Editing a nanobody against a ribonuclease P protein

The target is the ribonuclease P protein component from unclassified Gammaproteobacteria.

Target sequence: MGKELTLSKNLRRKKLTKEMFGWSVFSVTSEVSVFFNTNNDNKNSILVSIPKKAVKEAHKRNLLRRKTKEVFRLNAKREKTIDYLVRFNKFAEGFEGSLEDFFKNV

Starting nanobody, numbered sequentially along the chain: QVQLVESGGGLVQAGGSLRLSCAASGYTDSINSMGWFRQAPGKEREGVAAMSLFSGITLYADSVKGRFTISRDKGKNTVYLQMDSLKPEDTATYYCAAIEATPGFDLIIHWGQGTQVTVSS

This is the structural model for those sequences.
Amino acid sequence: MGKELTLSKNLRRKKLTKEMFGWSVFSVTSEVSVFFNTNNDNKNSILVSIPKKAVKEAHKRNLLRRKTKEVFRLNAKREKTIDYLVRFNKFAEGFEGSLEDFFKNV
Amino acid sequence: QVQLVESGGGLVQAGGSLRLSCAASGYTDSINSMGWFRQAPGKEREGVAAMSLFSGITLYADSVKGRFTISRDKGKNTVYLQMDSLKPEDTATYYCAAIEATPGFDLIIHWGQGTQVTVSS
């Protein structure tokens, strides 16, 4: 990884963009999808997208963000230079193992 | 519209092999990835293998790693699932799926009609 879990300035500061629809996407579980694309920033980055209609309670959204970023921090390969967008369509439990496998195999 | 046609299923003894194919036709420009799901009676449909048509990256369920291989036919939207060292627990209806992302980051999954794989002991 570049600097710790620092997200790219563009990904952290901007809303989702139309360009991200052209990224590769896998459904990791029925609740969790990952859009991803290579970048030229010499580091991995992550953005977690959890619409309020998918998970209404803020503390649950924050929990999902913390869990997802921890899985990313522990498992994304340092030699990769990939932008990840992890999208939840509802509250999910038990997704960490599948997401770990995704990061290890992408 | 996208149409998916699977073939290659059948009855095979444990330890044997099968090769599934899935041809996508119709409006396929927006298909992002293709893959295989399976469903045994009384169970939920589960992912087996997938491939990004943009990057070529593949992903496998742990239960099939080392035994199954997904591949594609360049110039056509056809993917294959080579299934080796088959076990009775691999018995299921296998569905081809094609994944299309929408502007809202919702996925549209196009399904084939399924092909039966039966592995006898």
């Amino acid at each position: 990884m570049g600097k710790e879990l620092t997200l790219s300035k563009n990904l952290r500061r901007k809303k989702l963009t139309k360009e991200m629809f052209g990224w590769s996407v896998f459904s990791v579980t029925s609740e969790v999808s990952v859009f991803f694309n290579t970048n030229n920033d010499n580091k991995n980055s992550i953005l977690v997208s959890i619409p309020k209609k998918a998970v209404k309670e803020a503390h649950k959204r924050n929990l999902l963000r913390r869990k997802t970023k921890e899985v990313f921090r522990l498992n994304a390969k340092r030699e990769k230079t990939i932008d990840y967008l992890v999208r939840f369509n509802k509250f999910a439990e038990g997704f960490e193992g599948s997401l770990e496998d995704f990061f290890k195999n992408v | 519209q996208v149409q998916l046609v699977e073939s290659g299923g059948g009855l095979v003894q444990a330890g044997g092999s099968l090769r599934l194919s899935c041809a996508a036709s119709g409006y396929t420009d927006s298909i992002n990835s293709m893959g295989w799901f399976r469903q045994a009676p009384g169970k939920e449909r589960e992912g087996v293998a997938a491939m990004s048509l943009f990057s070529g990256i593949t992903l496998y369920a742990d239960s099939v790693k080392g035994r199954f291989t997904i591949s594609r036919d360049k110039g056509k939207n056809t993917v294959y699932l080579q299934m080796d060292s088959l076990k009775p627990e691999d018995t299921a209806t296998y569905y081809c799926a094609a994944i299309e992302a929408t502007p809202g980051f919702d996925l549209i999954i196009h399904w084939g009609q399924g092909t039966q794989v039966t592995v006898s002991s």

All structures here are computed, and every effect on binding is an estimate that no experiment has checked.

Q: Binder residue L107, in CDR3, rests against target V25. What happens when L107V shortens it?

A: The design is predicted to bind far better and becomes the running best. V107 sits against target S33 and F35, while binder F37 reaches target T29 and binder I109 meets target S27 and S30. Binder A101 and F105 lose packing against target F35 and F21, respectively. The smaller hydrophobic side chain probably lets the loop settle differently on the target's strands.

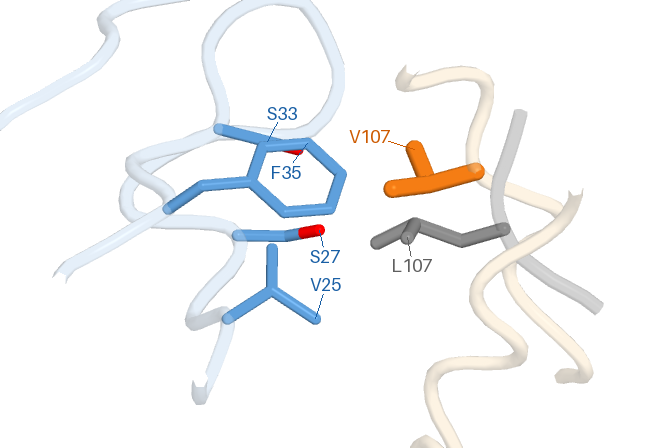
L107V, with the old side chain gray, the new one orange, and target V25, S27, S33 and F35 blue. The close-ups each come from a single predicted structure, whose polar contacts are dashed; only those that persist from model to model count as bonds in the text.

Q: In CDR2, L59 lies against target F26 and F102. How does L59N fare?

A: It comes out far behind in the prediction, with no reliable placement on the target. A polar amide is probably a poor substitute for leucine against these aromatic rings.

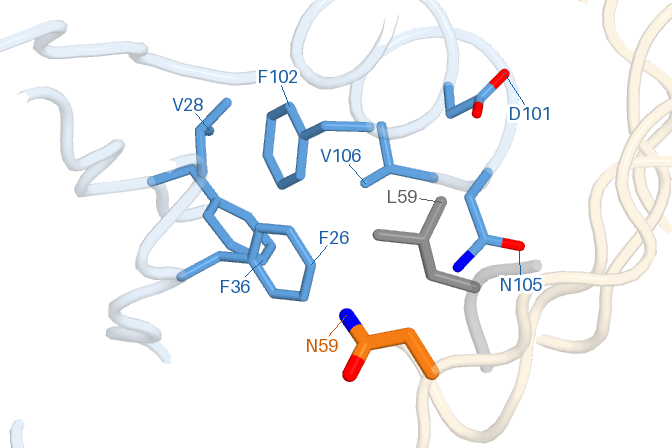
L59N among target F26, F36, F102 and V106.

Q: Binder A101 grazes target V25 and F35, G104 grazes target K15 and R87, and F105 presses against target K15, M20, F35 and L85. What does A101I/G104F/F105V do?

A: The combination is predicted to be harmful. I101 gains packing with target V25 and F35, but F104 only skims target T17 and R87. V105 keeps target M20 and F35 and adds a backbone hydrogen bond to R87, while losing K15 and L85. Its shorter reach may be the cost, though no edit is isolated.

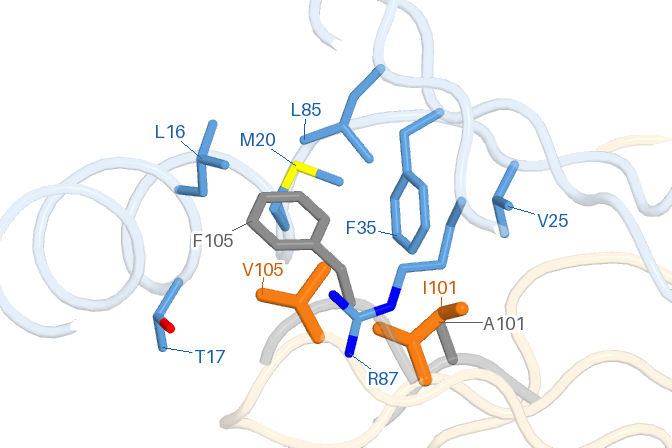
F105V and A101I near target M20, V25, F35 and L85.

Q: Binder G104 lightly touches target K15 and R87, D106 forms a salt bridge with that arginine, and I109 rests on target S27 and S30. What follows from G104R/D106S/I109Q?

A: This design comes out ahead in the prediction, and all three edits join the running best. The R104 backbone and S106 hydrogen-bond to target R87. Q109 hydrogen-bonds to target S27 and the S30 backbone, and binder A101 and F105 gain packing with target F35 and W23, respectively. Glutamine plausibly suits this polar patch better than isoleucine, but the credit belongs to the group.

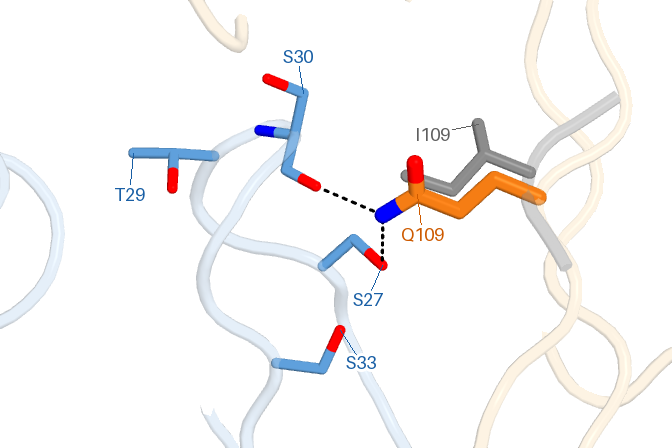
I109Q beside target S27, T29, S30 and S33.

Q: Binder S52 hydrogen-bonds to target S24 and lies against F26, while binder M51 and P103 just brush target F26 and M20, respectively. What about M51V/S52I/P103Q?

A: Predicted binding is much worse, and no convincing complex forms. Isoleucine lacks the serine hydroxyl and may crowd target F26, although the other edits could also disturb the loops.

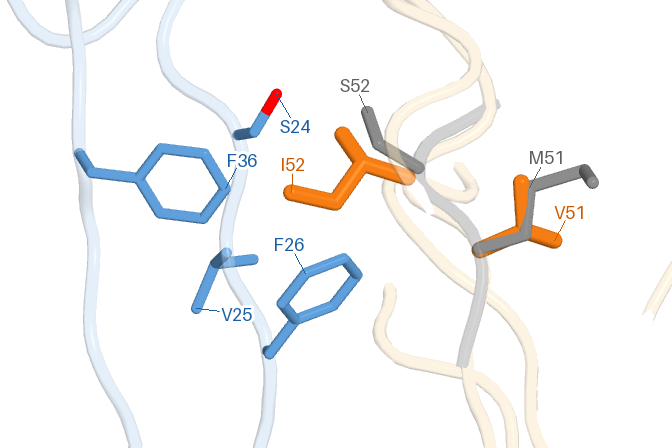
S52I and M51V overlaid on the earlier pose, near target S24, V25 and F26.

Q: Binder S52 bonds to target S24, A101 contacts target F35, and Q109 bonds to target S27 and S30. Where does S52N/A101I/Q109T land?

A: Far behind in the prediction, without a dependable pose. Asparagine may not fit where serine does, and threonine may be too short to reach glutamine's partners.

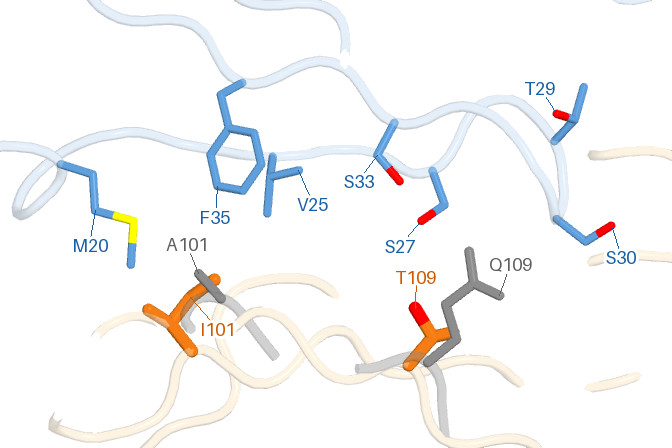
Q109T and A101I overlaid on the earlier pose, near target V25, S27, S30 and F35.

Q: L59W/A101L/Q109H changes the binder's leucine against target F26 and F102, its alanine against target F35, and its glutamine bonded to target S27 and S30. What is the effect?

A: The set is predicted to be very harmful, and its placement is uncertain. Tryptophan and leucine keep their sites hydrophobic, so excess bulk is one possible cause; disrupted glutamine bonds are another.

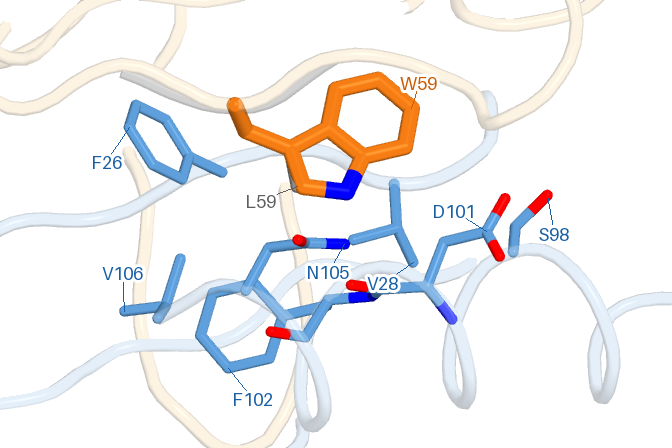
L59W overlaid on the earlier pose, near target F26, V28 and F102.

Q: In CDR1, N32 hydrogen-bonds to the backbone of target W23 and V25. Binder S52 and L59 both contact target F26. How does N32S/S52A/L59P turn out?

A: It is predicted to bind far worse, with no trustworthy contacts to inspect. The shorter residues at 32 and 52 probably give up hydrogen bonds, and proline may distort the binder strand at 59.

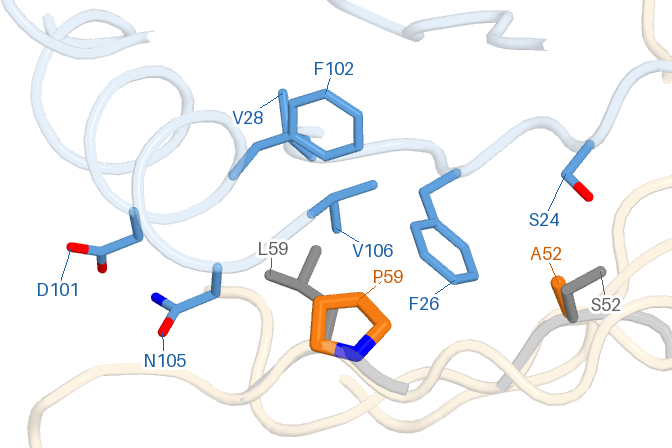
L59P and S52A overlaid on the earlier pose, near target S24, F26 and F102.

Q: Binder S55 also hydrogen-bonds to target S24. What does S55N change?

A: The edit is predicted to be harmless but brings no clear gain, so the running best keeps serine. N55 preserves the bond, while binder F105 loses its packing with target K15. Either small polar residue seems to serve here.

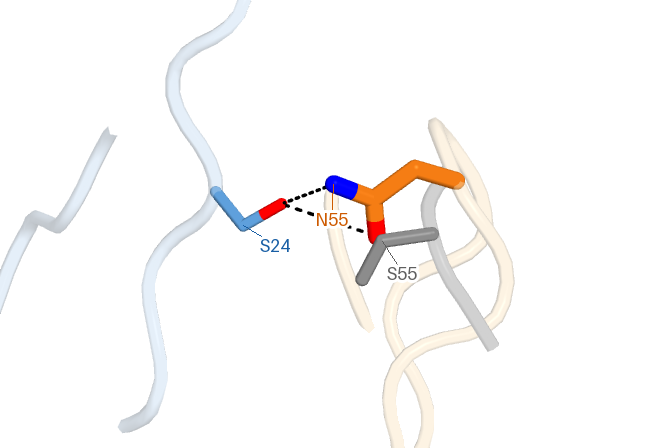
S55N next to target S24.

Q: Binder S52 hydrogen-bonds to target S24, S106 to target R87, and Q109 to target S27 and S30. What comes of S52V/S106N/Q109Y?

A: This round falls far behind in the prediction and yields no reliable arrangement. Valine cannot replace the hydroxyl's bond, and tyrosine may be too bulky for the serine patch, but their effects cannot be separated from that of S106N.

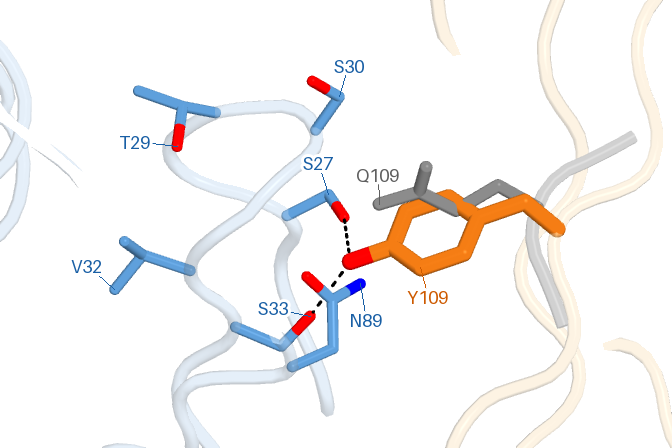
Q109Y near target S27, T29, S30 and S33.

Q: The binder's R104 backbone and S106 both bond to target R87, and V107 now nestles against target V25, S33 and F35. How does R104E/S106I/V107T compare?

A: It is predicted to bind much worse. E104 and I106 hardly reach target R87, so the added negative charge makes no salt bridge with it. T107 retains target S33 and F35 but loses V25. Binder L59 gains target N105, and F105 loses target K15. The missing hydrogen bonds and a hydroxyl placed near an aromatic ring are both plausible costs.

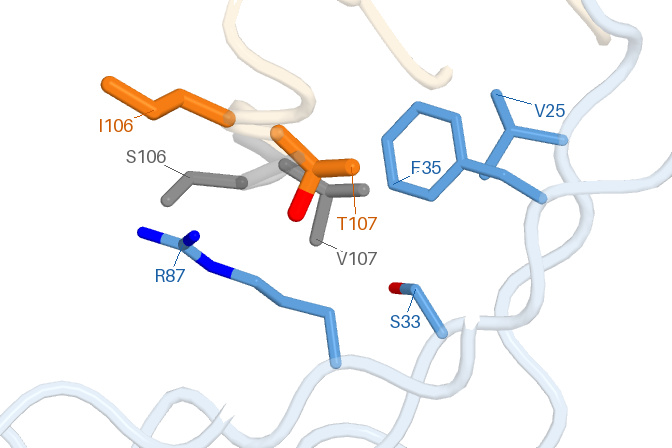
V107T and S106I near target V25, S33, F35 and R87, with the old binder overlaid on the new pose.

Q: Binder S33 bonds to the backbone of target V25 and touches F26, binder T58 grazes target V106, and binder S106 bonds to target R87. What does S33W/T58F/S106W bring?

A: The prediction puts it far behind, with no settled pose. Large rings in place of closely engaged serines probably cause crowding as well as removing their hydrogen bonds.

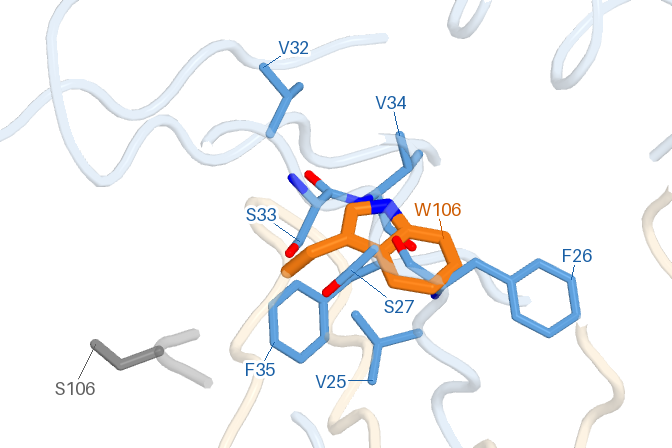
S106W overlaid on the earlier pose, with target V25, S27, S33 and F35.

Q: Binder F54 makes only glancing contact with target W23 and S24. What happens with F54R?

A: Predicted binding is about the same, and the running best stands. R54 leans against target G22. This position seems peripheral enough to accept either a ring or a long charged chain.

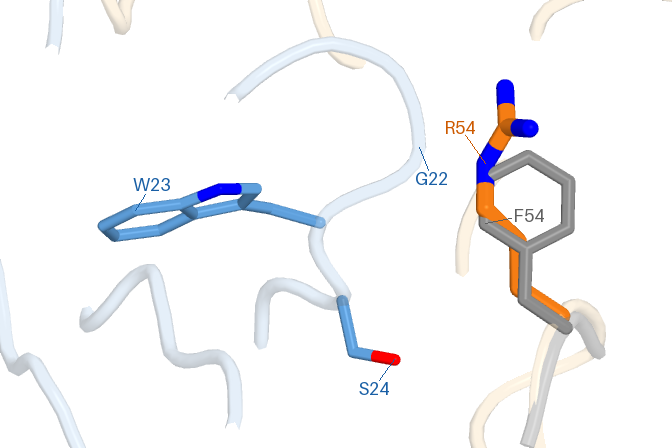
F54R beside target G22, W23 and S24.

Q: Binder N32 bonds to the target backbone at W23 and V25, and binder A50 and A101 sit against target F26 and F35, respectively. How does N32T/A50P/A101D do?

A: These edits are predicted to be strongly harmful, leaving the binder's position unresolved. Threonine may miss the backbone bonds, proline may strain a strand, and aspartate would put a charge against a hydrophobic ring.

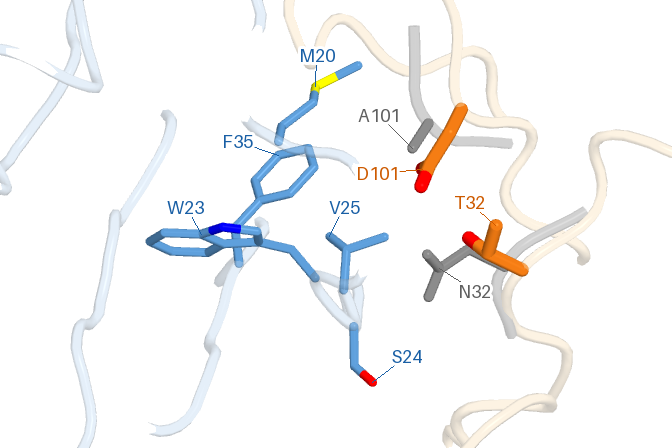
N32T and A101D overlaid on the earlier pose, near target W23, V25 and F35.

Q: Binder F105 is surrounded by target K15, M20, W23, F35 and L85. What does F105L do by itself?

A: It comes out behind in the prediction. L105 keeps target M20, F35 and L85 but loses K15 and W23, and it takes over from binder R104 in making a backbone bond to target R87. Binder F37 loses target S27 and T29. New contacts from binder L59 and D62 to target N105, and from Q109 to the target T29 backbone, apparently do not offset the lost packing.

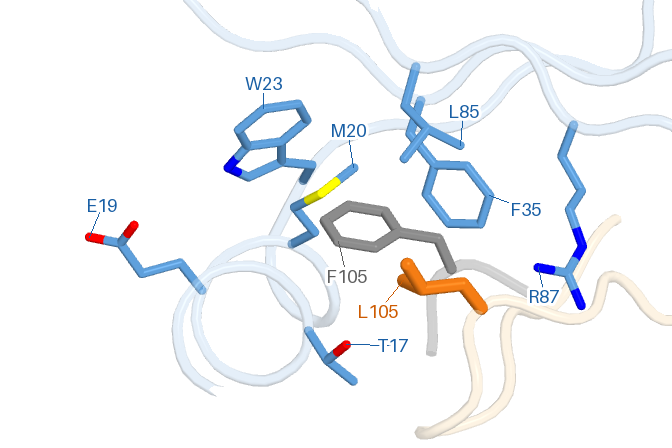
F105L among target M20, W23, F35, L85 and R87.

Q: Binder A50 touches target F26, while binder F105 and V107 share target F35. What is the result of A50V/F105V/V107P?

A: The variant is predicted to bind far worse, and no credible pose emerges. Valine may be too large at 50 and too short at 105, and proline could reshape CDR3.

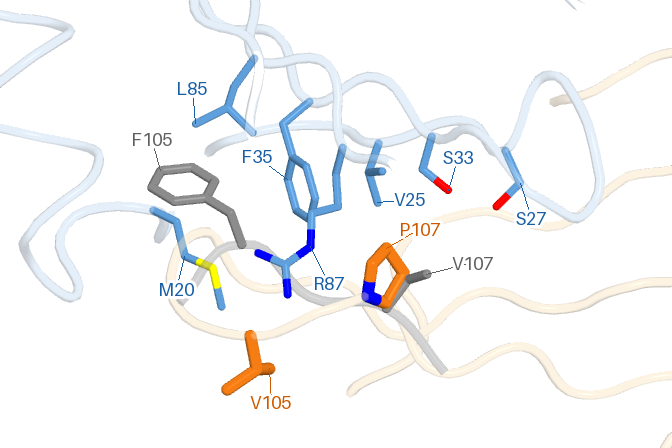
F105V and V107P overlaid on the earlier pose, near target M20, S33 and F35.

Q: Binder S55 bonds to target S24, L59 contacts target F26 and F102, and P103 skims target M20. What about S55G/L59W/P103Y?

A: It trails by a wide margin in the prediction and cannot be placed with confidence. Both designs carrying L59W fare this way, which suggests limited room there, though neither tests it alone.

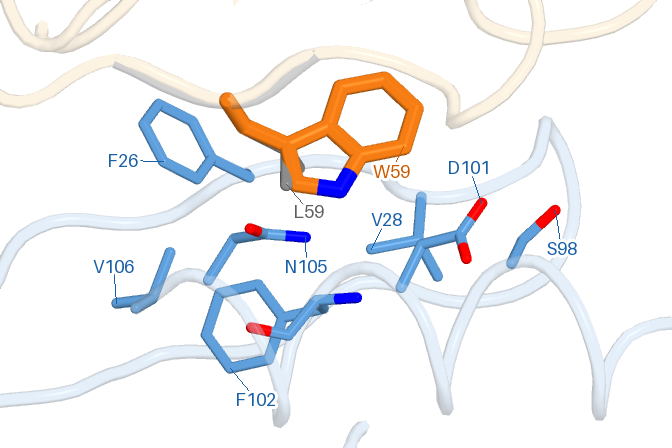
L59W overlaid on the earlier pose, with target F26, F102, N105 and V106.

Q: Binder S33 bonds to the target V25 backbone and, like A50, abuts target F26. Binder F105 lies in the patch around target M20 and F35. How does S33G/A50T/F105H fare?

A: Much worse binding is predicted, with no well-defined complex. Glycine removes a hydroxyl, threonine adds bulk, and histidine brings polarity to a largely hydrophobic patch; any of these could contribute.

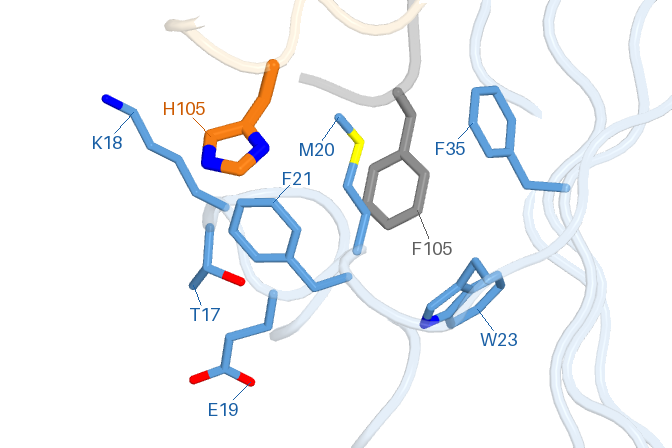
F105H overlaid on the earlier pose, near target M20, F21, W23 and F35.

Q: Binder F54 grazes target W23 and S24, S55 bonds to target S24, and F105 contacts target K15, M20, W23, F35 and L85. What happens with F54R/S55N/F105L?

A: Together they are predicted to be helpful, and all three enter the running best. R54 meets target G22, while N55 only brushes target S24. L105 lies against target T17, M20, F21 and F35, and replaces binder R104 in making a backbone bond to target R87. Binder P103 gains target F21, L59 gains target N105, and Q109 bonds to the target T29 backbone.

Separately, two of these edits are predicted to be neutral and F105L harmful, so their effects do not simply add. A closer fit of CDR3 to the target helix around F21 may contribute, but the contacts do not explain how the CDR2 edits would bring that about.

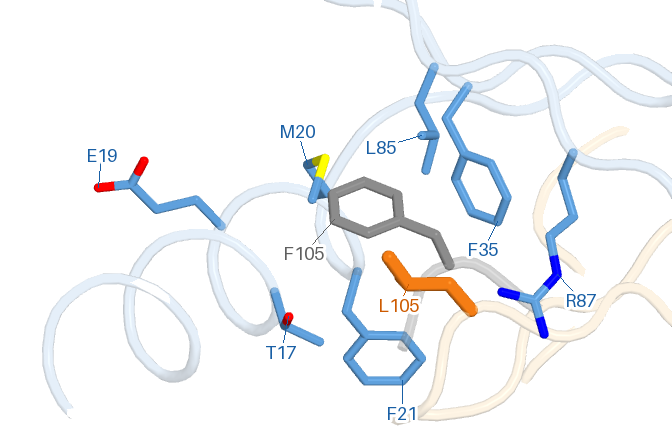
F105L among target T17, M20, F21, F35 and R87.

That design is the best overall and is predicted to bind far better than the start. It carries F54R/S55N/G104R/F105L/D106S/L107V/I109Q.

Final sequence: QVQLVESGGGLVQAGGSLRLSCAASGYTDSINSMGWFRQAPGKEREGVAAMSLRNGITLYADSVKGRFTISRDKGKNTVYLQMDSLKPEDTATYYCAAIEATPRLSVIQHWGQGTQVTVSS

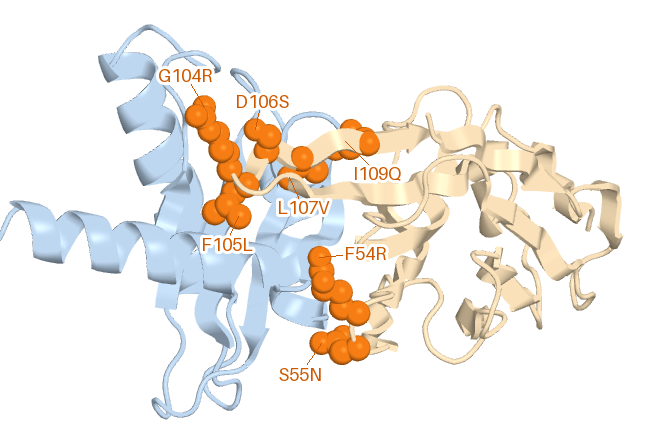
The whole final complex, with the target pale blue, the binder pale orange, and side chains that differ from the start as orange spheres.

What does this target want from a binder? The predictions favor well-sized hydrophobic side chains against its aromatic residues: leucine at binder 59 for target F26 and F102, alanine at 50 for target F26, and alanine at 101 and valine at 107 for target F35. Single edits support the choices at 59 and 107 most directly. Position 105 favors a substantial hydrophobic residue against target M20 and F35, with leucine ahead of phenylalanine only alongside binder R54 and N55.

Around that core, the predictions favor hydrogen bonds: binder N32 and S33 to the target backbone around V25, S52 to target S24, S106 to target R87, and Q109 to the target stretch from S27 to S30. Binder positions 54 and 55 tolerate the single changes tried. The predictions argue against a polar residue such as asparagine at 59 and, on the less certain evidence of combined edits, against bulk at 33, 50, 52 or 59, new prolines at the interface, and charged or polar side chains facing target F35.